How can a small protein grip a surface that combines an exposed β-strand edge, hydrophobic patches and a row of negative charges? The strand offers backbone hydrogen bonds, the patches offer nonpolar surface, and the carboxylates are costly to pull out of water without a partner. This is the problem that a site on a bacterial toxin poses to a 92-residue minibinder.

Target sequence: MNSRKLKSFLLTKDADSDLDEIFDYTEGEYGFNQAVKYLSDLDNLFEQLVQNPNLGRERNEIKKGIYSIIENEHIVFYEIHENHILIARVLHGRRDIPKFIK

Starting binder sequence: QLRLTPELLAAFAADMRAFERWVVEQFGLVGEMAASGAGYSRAETRARLREVEHMTRALPDLLARRYNRRIRELNGLDGDDDDVYYEYEVDQ

All structures and binding effects described here are computed predictions, not laboratory measurements.

In the starting model, binder residues 84–90 run along the target's strand edge, forming backbone hydrogen bonds to its Lys7, Phe9, Leu11 and Lys13. The binder's first helix rests on target Phe32, Asn33 and Val36, while its second stretches from target Asp43 to the acidic row of Asp16, Asp20, Asp24 and Glu27. Each candidate is built from and compared with the reference, meaning the best design so far.

The first candidate is Glu87→Phe, in the binder's strand. The glutamate hydrogen-bonds to target Ser8 and lies against Ser8 and Leu10. The replacement is predicted to diminish binding. The model cannot place this binder reliably, so its contacts are unknown, but phenylalanine has no way to make the glutamate's side-chain hydrogen bond, which may be part of the cost.

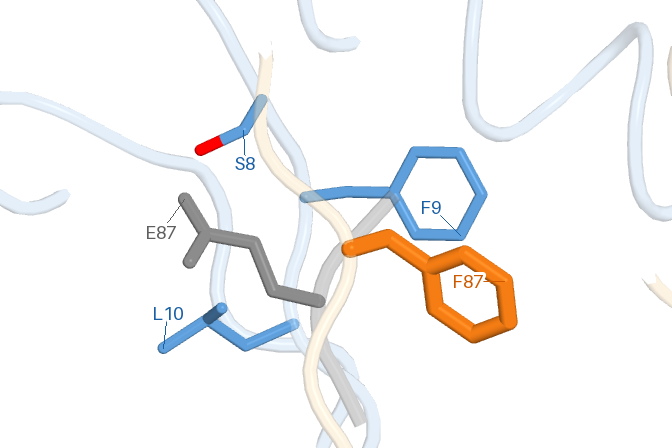
Glu87→Phe overlaid on the reference pose near target Ser8, Phe9 and Leu10, with the old side chain gray, the new one orange and target residues blue. Only one of the repeated predictions is pictured each time, with dashes for its possible hydrogen bonds; the text counts only contacts that most of the models share.

Tyr88→Leu alters the next strand position, where tyrosine pairs its backbone with target Phe9 and rests against Phe9 and Leu11. This candidate comes out behind in the prediction, with no dependable binding geometry. Leucine has the same backbone groups, which suggests that the pairing also needs support from the side chain.

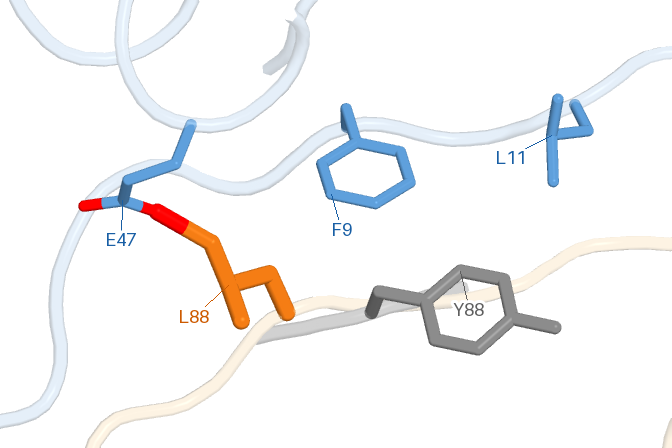
Tyr88→Leu beside target Phe9, Leu11 and Glu47.

Near the binder's C-terminus, Asp91→Leu replaces a loop residue that only grazes target Gln51. The result is a predicted loss. Leucine finds no lasting contact, and hydrogen bonds disappear between binder Val84 and target Lys13 and between binder Glu87 and target Ser8. A peripheral replacement can apparently loosen the strand pairing several residues away.

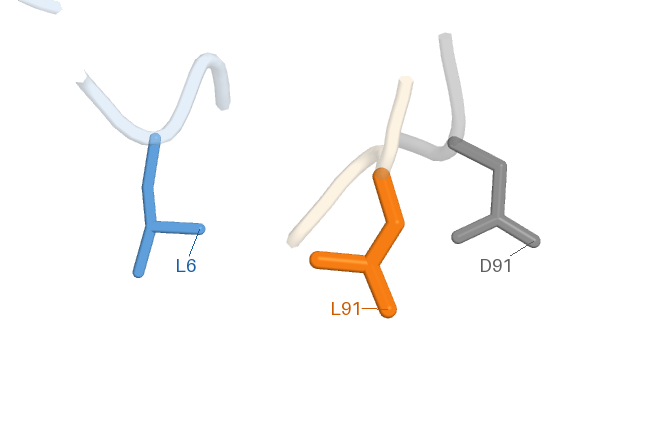
Asp91→Leu with target Leu6.

Phe19→Met lies in the binder's first helix, where the phenylalanine brushes target Phe32. It is expected to reduce affinity. Methionine does settle against Phe32, and binder His54 now meets target Asn44. However, binder Glu25 and Glu51 lose their hydrogen bonds to target Asn33 and Ser40, and binder Arg69 loses its salt bridge to target Asp16. The local packing probably fails to repay those polar interactions.

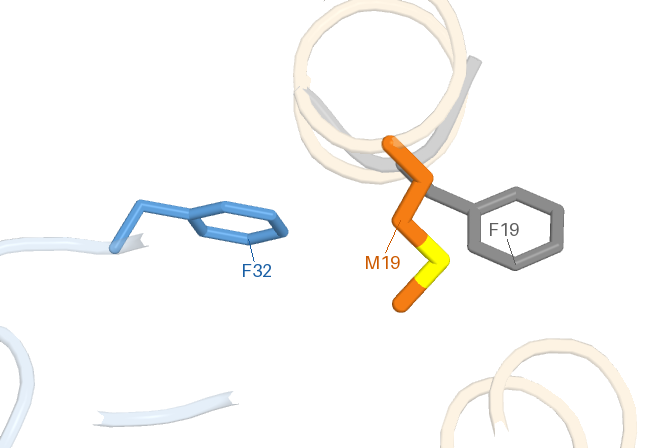
Phe19→Met next to target Phe32.

Arg69→Asp changes a second-helix residue that forms salt bridges with target Asp16 and Asp20 and leans on the latter. A large predicted loss follows, and the binder's placement becomes uncertain. The likely cause is that a carboxylate cannot make the arginine's bridges and would instead repel the target's aspartates.

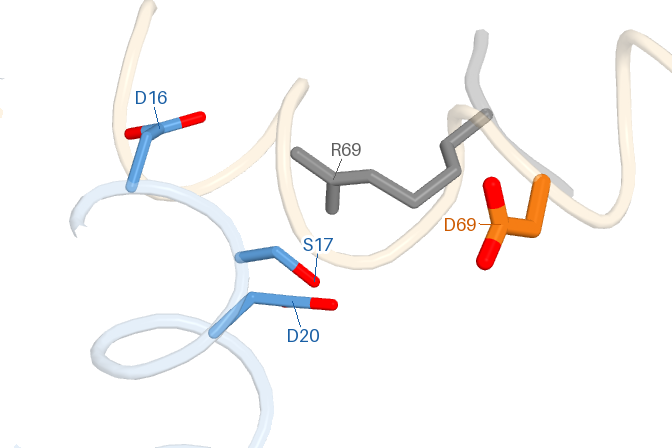
Arg69→Asp superimposed on the reference pose, with target Asp16, Ser17 and Asp20.

In the first helix, Ala18→Phe enlarges a side chain whose methyl group sits against target Phe32. The candidate falls behind in the prediction and yields no trustworthy arrangement of the complex. Aromatic rings can stack favorably, but only if there is room, and this helix may lie too close to the target to admit one.

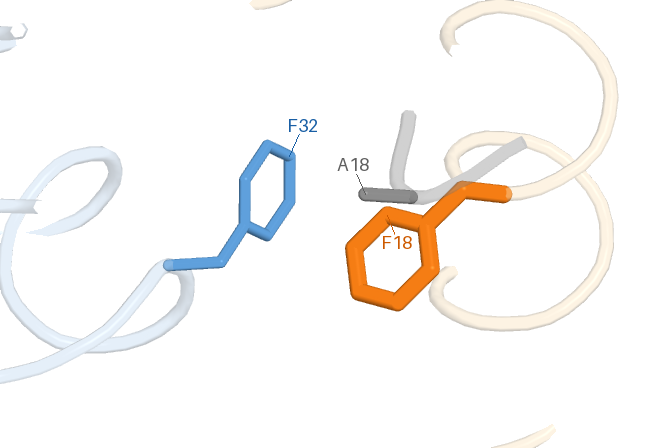
Ala18→Phe alongside target Phe32.

Met55→Arg concerns the second helix, where methionine lies against target Ser40. This replacement is predicted to diminish binding greatly, and the model offers no reliable contacts to inspect. Both side chains are long and flexible, but arginine ends in a charged group that may be expensive to bury here.

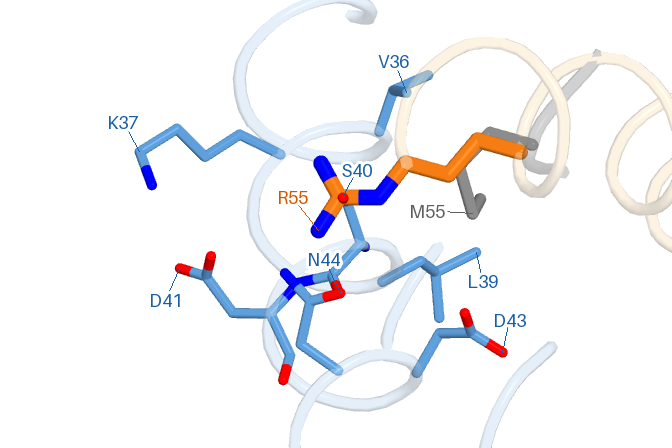
Met55→Arg laid onto the reference pose, among target residues including Val36, Lys37, Leu39 and Ser40.

Tyr88→Asn returns to the binder tyrosine that covers target Phe9 and Leu11. Affinity is expected to drop, and again the complex is poorly defined. Since neither hydrophobic leucine nor polar asparagine substitutes for it, the broad aromatic ring is plausibly what suits this spot. The starting design is still the reference.

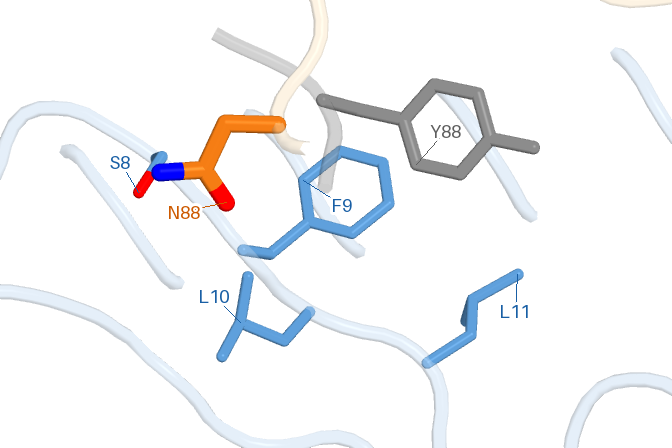
Tyr88→Asn overlaid on the reference pose, with target Ser8, Phe9, Leu10 and Leu11.

Ala58→Val adds bulk at a second-helix position with no consistent target contact. It brings a predicted gain and is carried forward in the new reference. Valine makes no steady contact either, but neighboring binder Leu59 now reaches target Phe23. Binder Glu51 also no longer sits close to the like charge of target Asp41, although binder Arg66 gives up its salt bridge to target Asp24. The benefit seems indirect, perhaps a small shift in how the helix sits.

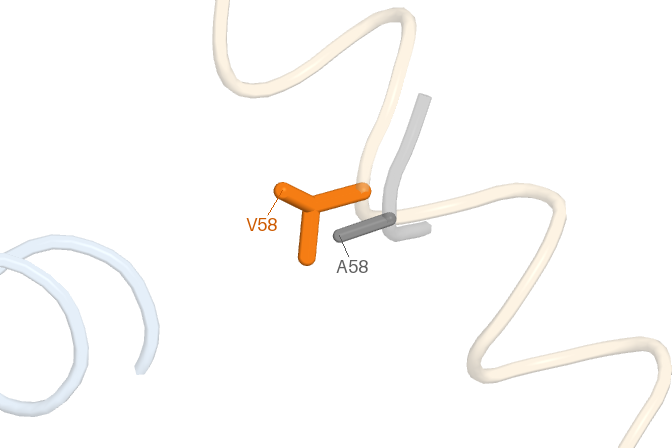
Ala58→Val, with no target residue near enough to be drawn.

Glu51→Gln removes the charge from a second-helix residue that hydrogen-bonds to target Ser40. In the prediction it comes out behind the reference. Glutamine keeps that hydrogen bond, and binder Arg66 regains its bridge to target Asp24, so the contacts do not explain the loss.

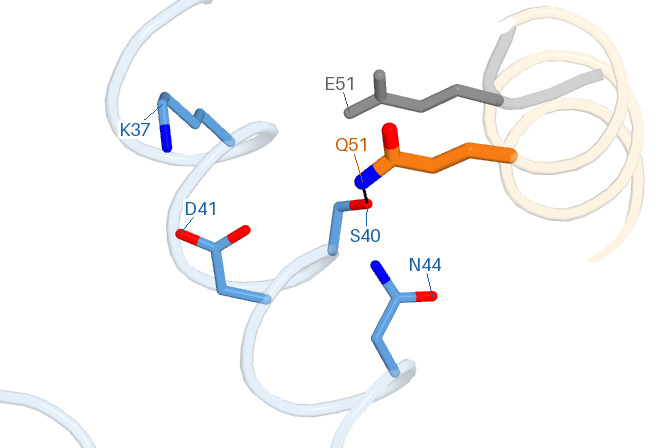
Glu51→Gln near target Lys37, Ser40, Asp41 and Asn44.

Farther along the helix, Arg66→Leu replaces an arginine that both rests on target Asp20 and pairs with its charge. The replacement is expected to reduce affinity sharply. Leucine still touches Asp20 but cannot form the salt bridge. Binder Leu63 takes over from Leu59 at target Phe23, and binder Met55 leaves target Leu39. Covering a carboxylate with a nonpolar group probably costs it hydration while giving little back.

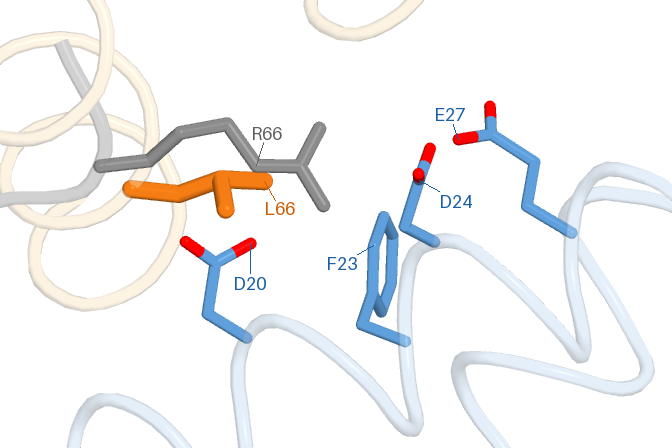
Arg66→Leu with target Asp20, Phe23, Asp24 and Glu27.

Arg69→Lys puts a different positive group at the binder position that bridges target Asp16 and Asp20. The predicted loss is large. Lysine retains the Asp16 bridge and hydrogen-bonds to target Ser17, but lets go of Asp20. Packing is also lost between binder Leu59 and target Phe23 and between binder Arg65 and target Asp16, though binder Leu63 picks up Phe23 and binder Arg66 picks up target Asp24. Charge alone appears insufficient: arginine's wide guanidinium group can span neighboring carboxylates more readily than lysine's compact amine.

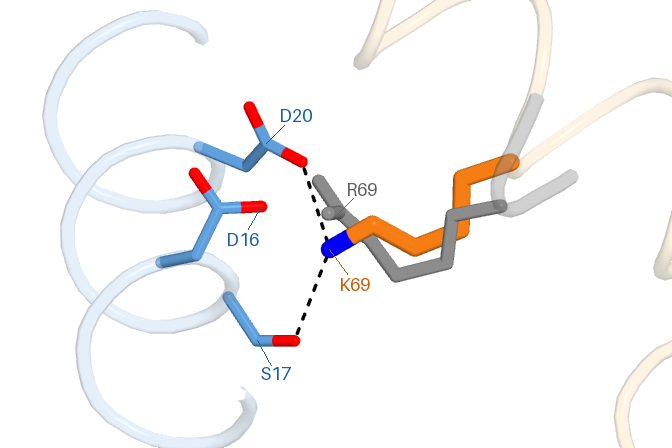
Arg69→Lys facing target Asp16, Ser17 and Asp20.

Arg69→Asn exchanges the same bridging arginine for a short, neutral amide. This candidate is predicted to diminish binding, though less severely than lysine. Asparagine hydrogen-bonds to target Asp16 without engaging Asp20. Once more, binder Leu59 leaves target Phe23 and binder Arg66 gains target Asp24. All the replacements tried at position 69 are consistent with a need for arginine's reach across the aspartates, but the contacts do not settle why asparagine costs less than lysine.

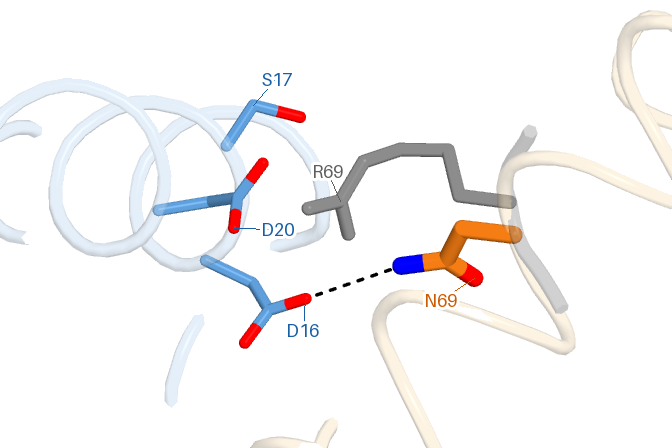
Arg69→Asn beside target Asp16, Ser17 and Asp20.

Leu62→Phe sits in the binder's second helix, where leucine contacts target Phe23 and Leu39. It is predicted to boost binding, and joins Val58 in the reference. The ring keeps those partners and extends to target Leu19 and Asp20, while binder Val58 now meets target Asp43 and binder Arg69 lies against target Asp16. The larger, flatter side chain probably fills a mostly hydrophobic hollow between the target's helices more completely.

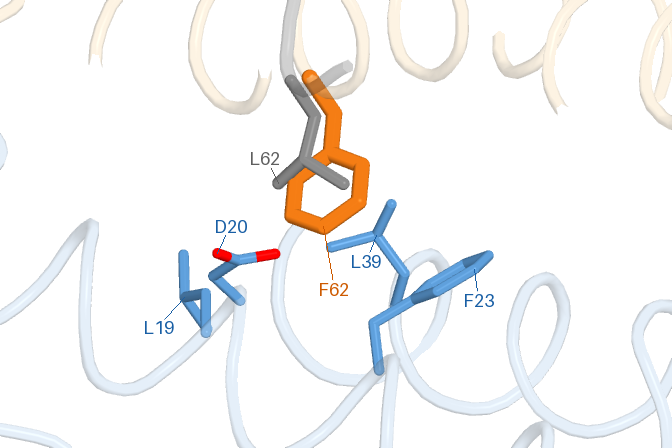
Leu62→Phe among target Leu19, Asp20, Phe23 and Leu39.

Pro60→Gly changes a residue within the second helix that has no persistent contact with the target. The candidate comes out far ahead in the prediction and becomes the reference. Glycine has no steady contact either, but binder His54 gains a hydrogen bond to target Ser40 and packs against Ser40 and Asp43. Binder Asp15 is no longer close to the like-charged target Glu27, while the links from binder Glu25 to target Asn33 and from binder Met55 to target Leu39 are lost. Proline restricts the backbone and lacks the amide hydrogen a helix uses, so removing it may let this helix seat better, even though glycine is itself a poor helix former.

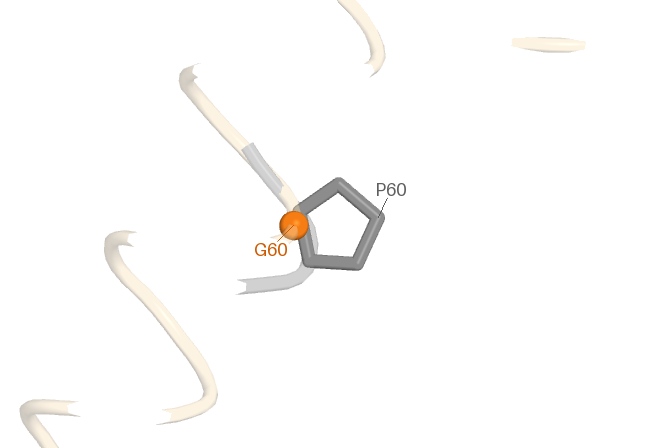
Pro60→Gly, with no target residue within drawing distance.

Asp82→His falls in the loop before the binder's strand, where aspartate makes only glancing contact with target Lys13. Predicted binding is essentially unchanged, and the reference keeps its aspartate. Histidine forms no stable contact, suggesting that neither side chain contributes much here.

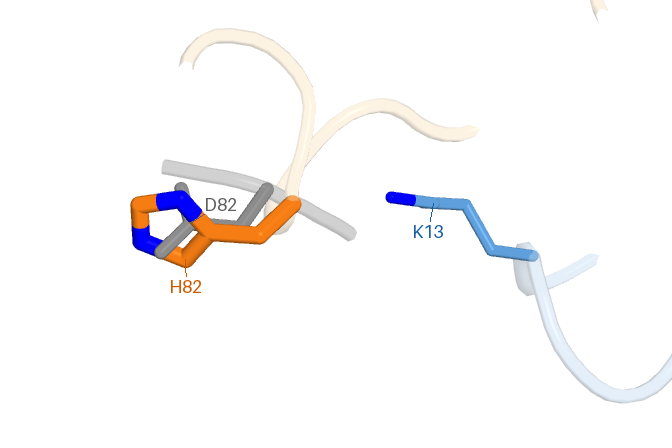
Asp82→His near target Lys13.

The best design overall is Ala58→Val + Pro60→Gly + Leu62→Phe, which has a confidently modelled interface and shows a large predicted gain over the start.

Final binder sequence: QLRLTPELLAAFAADMRAFERWVVEQFGLVGEMAASGAGYSRAETRARLREVEHMTRVLGDFLARRYNRRIRELNGLDGDDDDVYYEYEVDQ

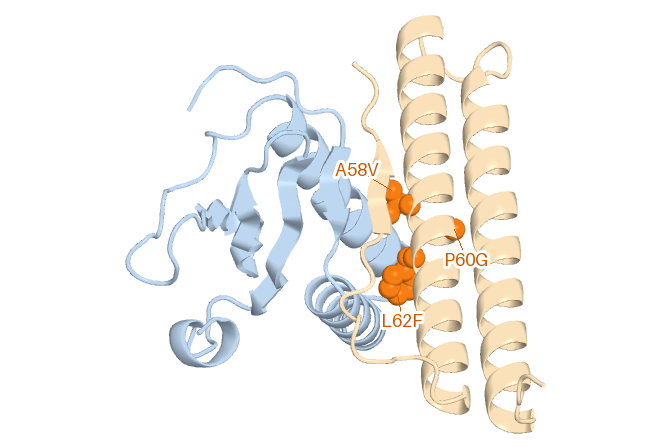
The whole final complex, with the target pale blue, the binder pale orange and the replacements Ala58→Val + Pro60→Gly + Leu62→Phe as orange spheres.

Against this target, the predictions favor a binder that pairs with the exposed strand and lays a helix across the adjoining surface. Along the strand, they favor backbone pairing through binder residues 84–90, with a hydrogen-bonding glutamate at 87 and an aromatic tyrosine at 88 over target Phe9 and Leu11. On the second helix, they favor nonpolar side chains at 55, 58 and 59 and a phenylalanine at 62 against target Phe23 and Leu39, with binder His54 supplying hydrogen bonds nearby. Opposite the target's aspartates they favor arginines at 66 and 69, and at 69 even lysine is no substitute. In the first helix, a small residue at 18 accompanies binder Trp22 against target Phe32.

The predictions disfavor proline at 60, a bulky ring at 18 or 87, arginine at 55, and nonpolar or negative groups facing the acidic row. They also favor keeping binder Phe19, Glu51 and Asp91, whose importance is easy to underestimate from their direct contacts alone.